Engineer: The target is a PqqD family protein from Sphingomonas: MTYLSKMADRLTEAEIDDEIVVMRTDTGEFYSLTGTAAAIWRLIDGTRDRAAVTCALSDEFNGQKASISREVNEFVSELEELGLITHS

The starting nanobody, numbered sequentially along its chain, is: EVQLVESGGGLVQPGGSLRLSCVGSGRIIGDYSTGWYRQAPGQEPEFLARIYVSGLKSYADSVKGRFTISRDLAKSTVYLQMDYLKPEDTAVYYCNAINKKIGEEAWGQGTQVTVSS

Predicted starting complex, target first:
Amino acid sequence: MTYLSKMADRLTEAEIDDEIVVMRTDTGEFYSLTGTAAAIWRLIDGTRDRAAVTCALSDEFNGQKASISREVNEFVSELEELGLITHS
Amino acid sequence: EVQLVESGGGLVQPGGSLRLSCVGSGRIIGDYSTGWYRQAPGQEPEFLARIYVSGLKSYADSVKGRFTISRDLAKSTVYLQMDYLKPEDTAVYYCNAINKKIGEEAWGQGTQVTVSS
Repeated sequence: MTYLSKMADRLTEAEIDDEIVVMRTDTGEFYSLTGTAAAIWRLIDGTRDRAAVTCALSDEFNGQKASISREVNEFVSELEELGLITHS
Repeated sequence: EVQLVESGGGLVQPGGSLRLSCVGSGRIIGDYSTGWYRQAPGQEPEFLARIYVSGLKSYADSVKGRFTISRDLAKSTVYLQMDYLKPEDTAVYYCNAINKKIGEEAWGQGTQVTVSS
């Protein structure tokens, strides 16, 4: 199974207006997510793989699925490298 | 190979602001994550902020609320806006670019920031 899940036991997050701020509790580093990044982050809930996230965004916008797929893949790969998400 | 040139450093009074620029050439800067580090004499380099290929931004706790990273892809430039500067911010500031797809990491030569009355 390749579902995407947040590393919730190592993170805190807050949303203020249109920005999500995520902090790693073990390092104190924080991350600012807006726009498409925030939308992708909200969809990562343990029930969706990369393709499902892309579909959810594409359905809402009825638009450029290939472009959305590239954006999702790049962002998800970065989140994995940073230790902010995992697969389940 | 990407080449990085920092600018915008200088002498500023405490409480002042500076904007540092990191201009990339030789490759498309948008394909790199770009970060700012600083090093005071006799100290290890300190991570400050990074902007990732996706546009995700990360910051060290030590600069929370005072430093802001941004980029202008059309100008191949990454910025560090530094506000409410303190004498403790005195250091050489370096930009760093990483492209993991091709295994490239590059550093600029640094720009001096001095915060003194």

Analyst: All structures here are computed, and every binding outcome is a prediction drawn from them, not a measurement.

Engineer: What happens with S54->D, L56->F, K57->G and Y59->R in the binder's CDR2?

Analyst: Binding is predicted to weaken sharply, so the starting design remains the reference. There, binder S54 hydrogen-bonds to target E78, L56 rests against target Y31, L33 and F75, and K57 and Y59 pair backbones with target S32 and F30. The variant has no reliable placement. Aspartate might repel E78, but no mutation is isolated.

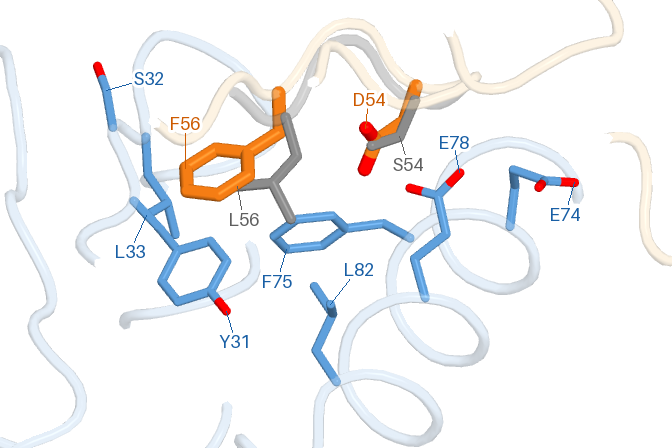
L56->F and S54->D overlaid on the reference pose near target Y31, F75 and E78, with old side chains gray, new ones orange and target residues blue. Throughout, dashed lines are the polar contacts of just the one model drawn; the text goes by what most predictions agree on, which may be fewer bonds.

Engineer: And V53->N, S54->P, S58->T and Y59->R?

Analyst: This set is predicted to destabilize the complex greatly, leaving its arrangement uncertain. In the reference, binder V53 touches target E74 and S58 touches target Y31. Proline at 54 lacks both the hydroxyl and the backbone NH available for bonding to target E78, which may contribute.

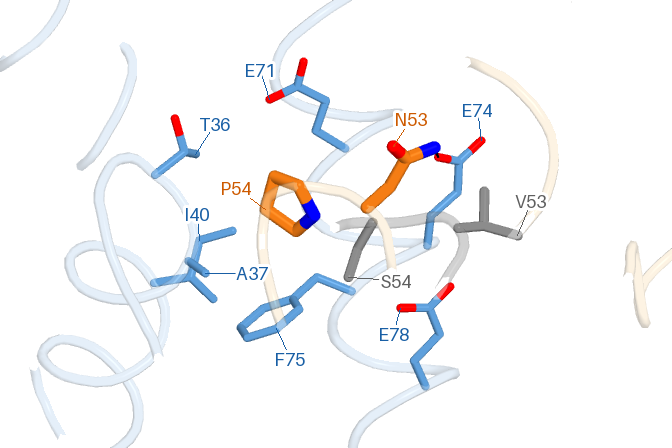
S54->P and V53->N near target E74, F75 and E78.

Engineer: What about K57->F alone?

Analyst: The variant is predicted to bind far more weakly, with no dependable pose. Binder K57 bonds to target S32 through the backbone, which phenylalanine could also do, so the contacts don't explain this. Losing a positive charge near an acidic target is one possibility.

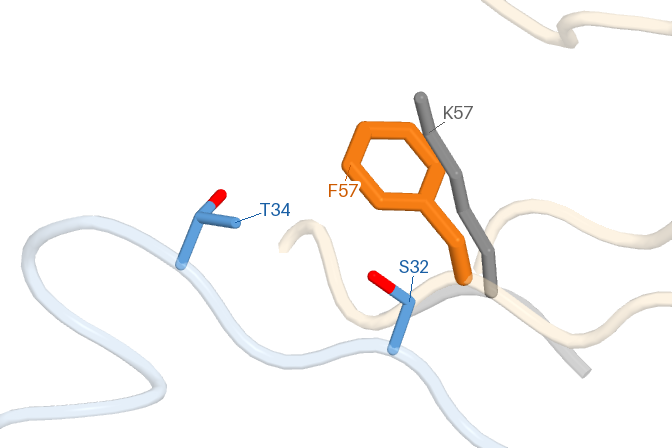
K57->F beside target S32 and T34.

Engineer: And L56->F by itself?

Analyst: It is predicted to strengthen binding and becomes the reference. The ring keeps leucine's contacts with target Y31, L33 and F75 and also reaches E78 and L82, probably filling more of this largely hydrophobic patch between strand and helix. Binder S58 also gains a hydrogen bond to target E29.

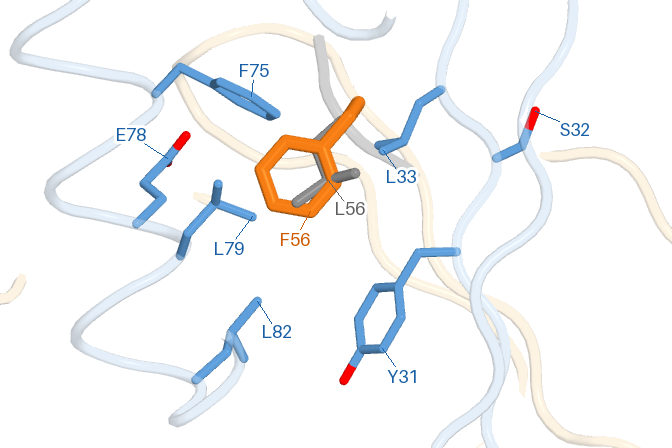
L56->F among target Y31, L33, F75, E78 and L82.

Engineer: How does S54->N fare?

Analyst: Weaker binding is predicted, so serine stays. Asparagine still touches target F75 but loses the hydrogen bonds to E78, while binder Y52 and V53 part from target L82 and E74. A new salt bridge from binder K100 to target E78 apparently does not compensate.

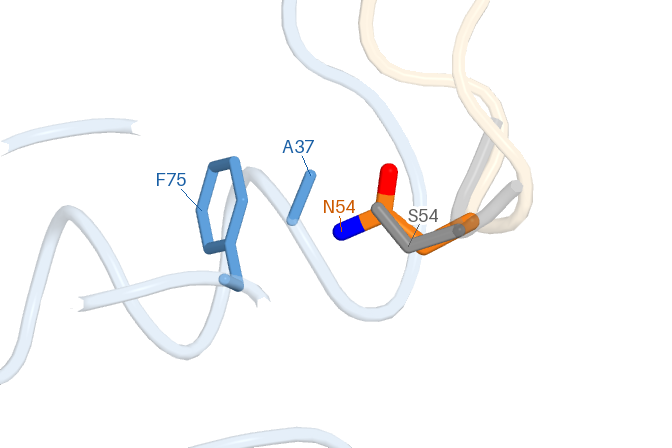
S54->N near target A37 and F75, with the reference overlaid on the new pose.

Engineer: What about the smaller S54->G?

Analyst: That is predicted to destabilize the complex severely, and no trustworthy pose emerges. Glycine removes the hydroxyl that bonds to target E78 and may loosen the loop. Together with asparagine, this suggests that serine's particular size and bonding geometry matter.

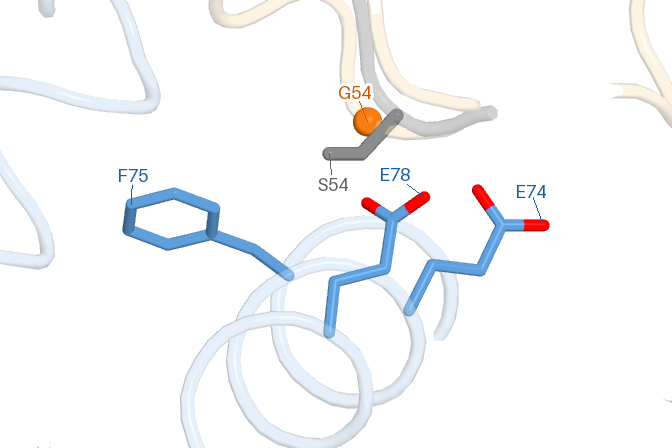
S54->G near target E74, F75 and E78.

Engineer: Suppose we combine S54->E, K57->L, S58->I and Y59->T?

Analyst: Predicted binding is much weaker, with the binder's position unresolved. Glutamate would bring negative charge toward target E74 and E78, isoleucine cannot make serine's side-chain hydrogen bond to target E29, and threonine offers target F30 no ring. Any of these could contribute.

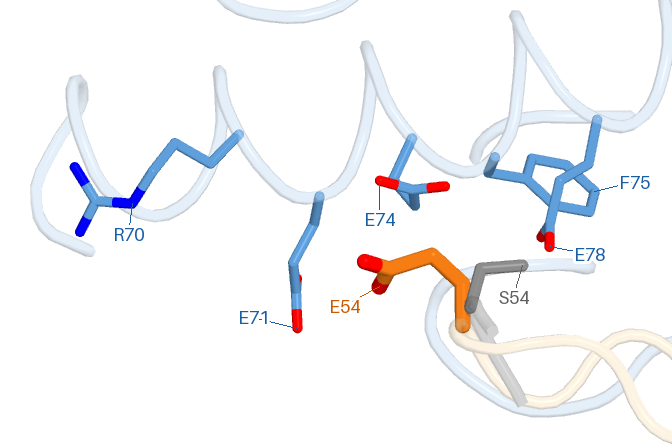
S54->E overlaid on the reference pose near target E74, F75 and E78.

Engineer: And V53->Y, S54->N, Y59->I and K101->H?

Analyst: Together they are predicted to weaken binding greatly, and the pose is uncertain. S54->N is already unfavorable alone, and mostly neutral histidine is poorly suited to the salt bridge between CDR3's K101 and target E74. Their individual effects cannot be separated here.

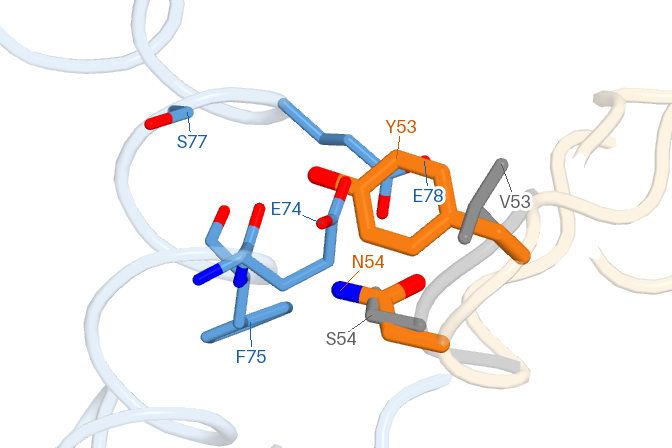
S54->N and V53->Y overlaid on the reference pose near target E74, F75 and E78.

Engineer: What does V53->Y do alone?

Analyst: It is predicted to destabilize the complex heavily, with no convincing placement. Valine lies against target E74 while its backbone bonds to E78. A large ring may not fit so close to that helix.

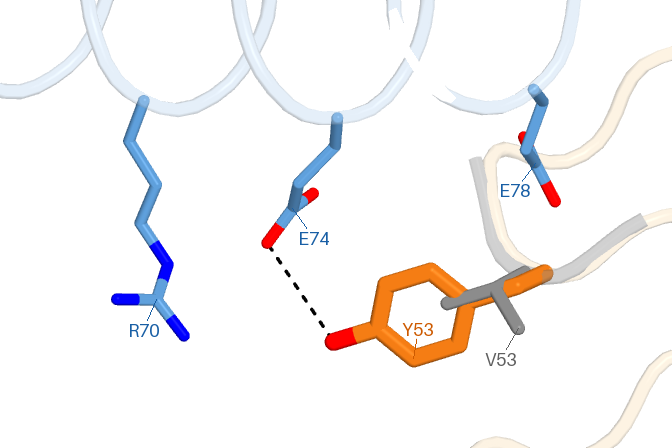
V53->Y near target R70, E74 and E78.

Engineer: How about S58->Q?

Analyst: This variant is predicted to bind more tightly and becomes the reference. Glutamine retains the hydrogen bond to target E29 and the contact with Y31, and adds a hydrogen bond to Y31. Its longer polar side chain plausibly reaches further across this strand. In the binder's framework, D61 now touches target G28, while F47 leaves target E29.

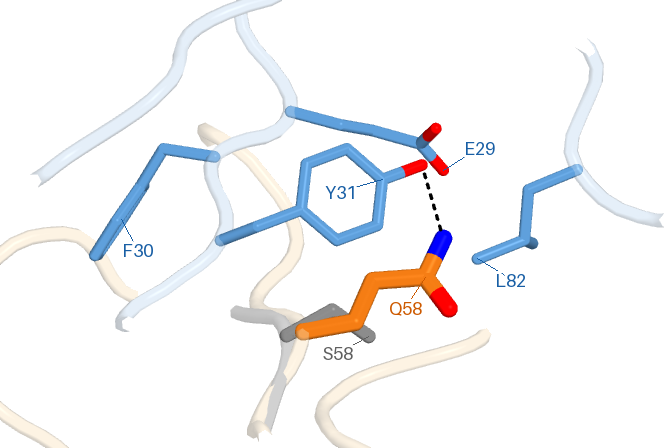
S58->Q beside target E29, F30 and Y31.

Engineer: And next door, Y59->H?

Analyst: A large loss of binding strength is predicted, so tyrosine stays. Histidine keeps both the backbone pairing and the contact with target F30, so the contacts leave this unexplained. Perhaps its smaller, more polar ring covers F30 less well.

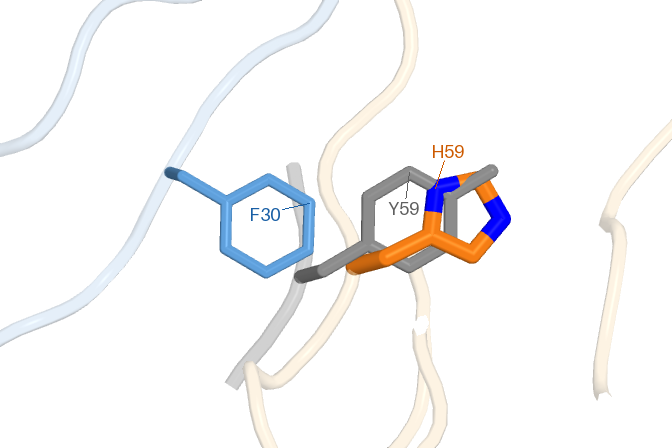
Y59->H beside target F30.

Engineer: What about I29->V and G30->K in CDR1, with V53->P and F56->L in CDR2?

Analyst: The combination is predicted to stabilize the complex and is carried forward as the reference. Binder position 29 remains off the interface, K30 grazes target E74, and P53 only brushes E74 and E78, without valine's backbone bond. Leucine returns to its original patch, and binder K101 loses its salt bridge to target E74. These contacts don't account for the gain. Proline might stiffen the loop, or lysine might complement the acidic helix, but neither is isolated.

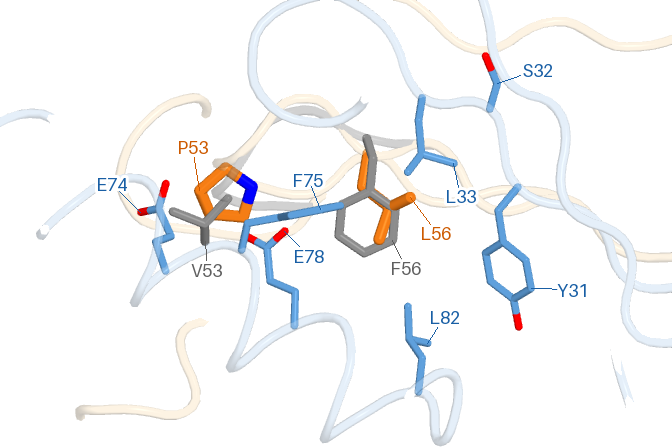
F56->L and V53->P near target Y31, L33, E74, F75 and E78.

Engineer: Next, K30->T, Y52->R, S54->Q and Y59->T?

Analyst: These are predicted to weaken binding substantially. Binder R52 forms a salt bridge with target E78 but loses tyrosine's contact with L82. Q54 trades its bonds to target E78 for a backbone bond to A37. T59 keeps only its backbone pairing with target F30, T30 has no lasting contact, and Q58 loses its bond to target E29. The added charge pairing seems unable to offset these losses.

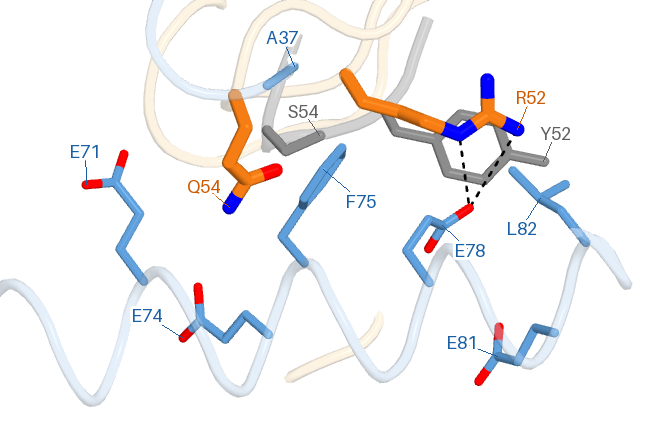
S54->Q and Y52->R near target A37, F75, E78 and L82.

Engineer: What does K100->S do in CDR3?

Analyst: Predicted binding is essentially unchanged, and the reference keeps lysine. Serine gives up the salt bridge to target E81 and only skims that residue, suggesting that this charge pair contributes little.

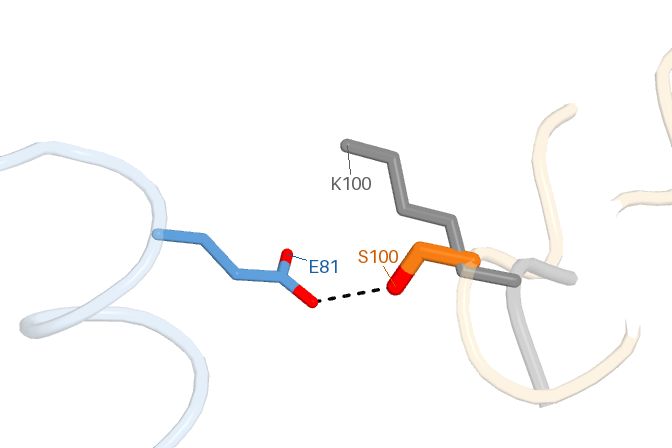
K100->S beside target E81.

Engineer: And I28->N in CDR1?

Analyst: The variant is predicted to bind about as tightly, so the reference stands. Neither side chain makes lasting contact with the target, which probably explains the tolerance for a polar replacement.

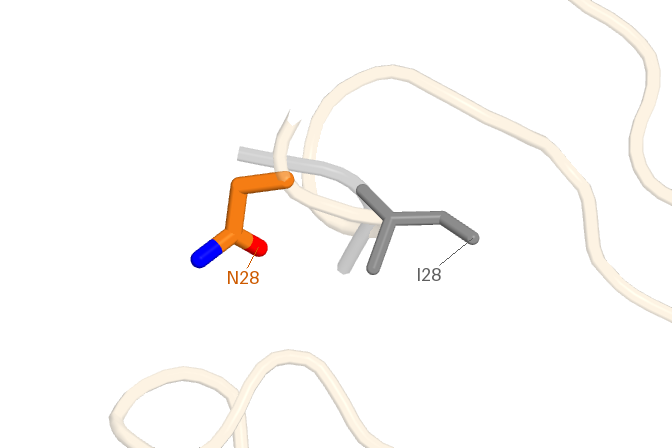
I28->N, with no target residue close enough to show.

Engineer: What about D31->S?

Analyst: It is predicted to leave the complex about as stable and is not adopted. Binder position 31 stays off the interface either way, so removing its negative charge seems to matter little.

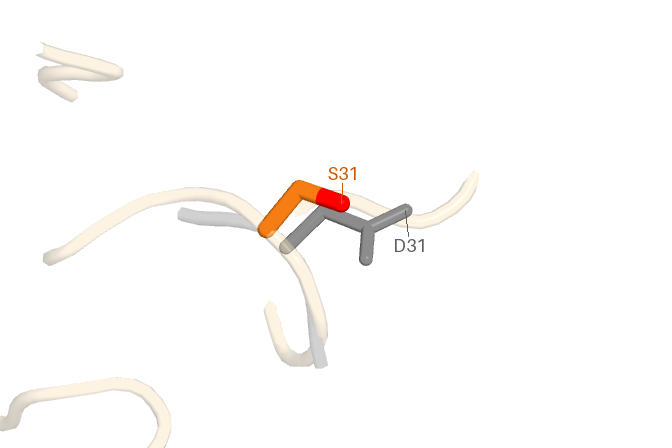
D31->S, with no target residue within drawing range.

Engineer: And P53->Y?

Analyst: Binding is predicted to become far weaker, so proline stays. Tyrosine restores a backbone hydrogen bond to target E78 but loses proline's light touch on E74. Since it is also unfavorable in place of valine, its bulk is a likely cause.

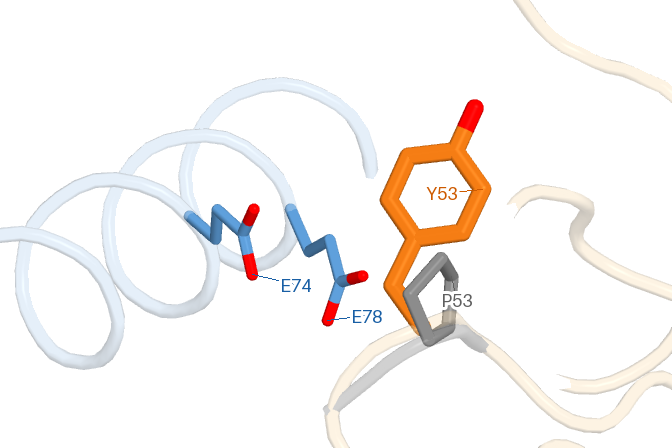
P53->Y near target E74 and E78.

Engineer: Which design is best overall?

Analyst: The one carrying I29->V, G30->K, V53->P and S58->Q, which has a confidently modelled interface and is predicted to bind far more tightly than the start: EVQLVESGGGLVQPGGSLRLSCVGSGRIVKDYSTGWYRQAPGQEPEFLARIYPSGLKQYADSVKGRFTISRDLAKSTVYLQMDYLKPEDTAVYYCNAINKKIGEEAWGQGTQVTVSS

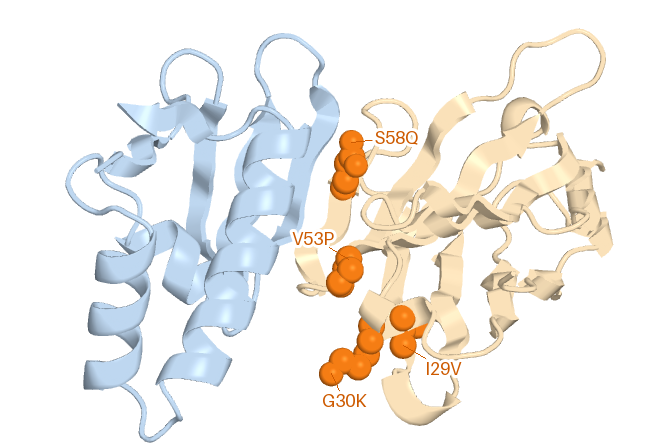
The final complex, with the target pale blue, the binder pale orange and side chains that differ from the start as orange spheres.

Engineer: What does this target want from a binder?

Analyst: The predictions favor a CDR2 that pairs with the target's strand and nestles against its helix. On the strand side, they favor binder K57 and Y59 pairing backbones with target S32 and F30, tyrosine's ring against F30, and glutamine at 58 reaching E29 and Y31. Between strand and helix, position 56 suits a hydrophobic side chain on target Y31, L33 and F75. Phenylalanine is favored in the single comparison, although the best design has leucine.

At the helix, they favor serine at 54 bonding to target E78 and a compact residue at 53, with Y52 against target E78 and L82 in the best design. Binder positions 28, 31 and 100 tolerate the replacements tried. The predictions argue against tyrosine at 53, glycine or asparagine at 54, phenylalanine at 57 and histidine at 59, and against trading CDR2's close fit for extra salt bridges.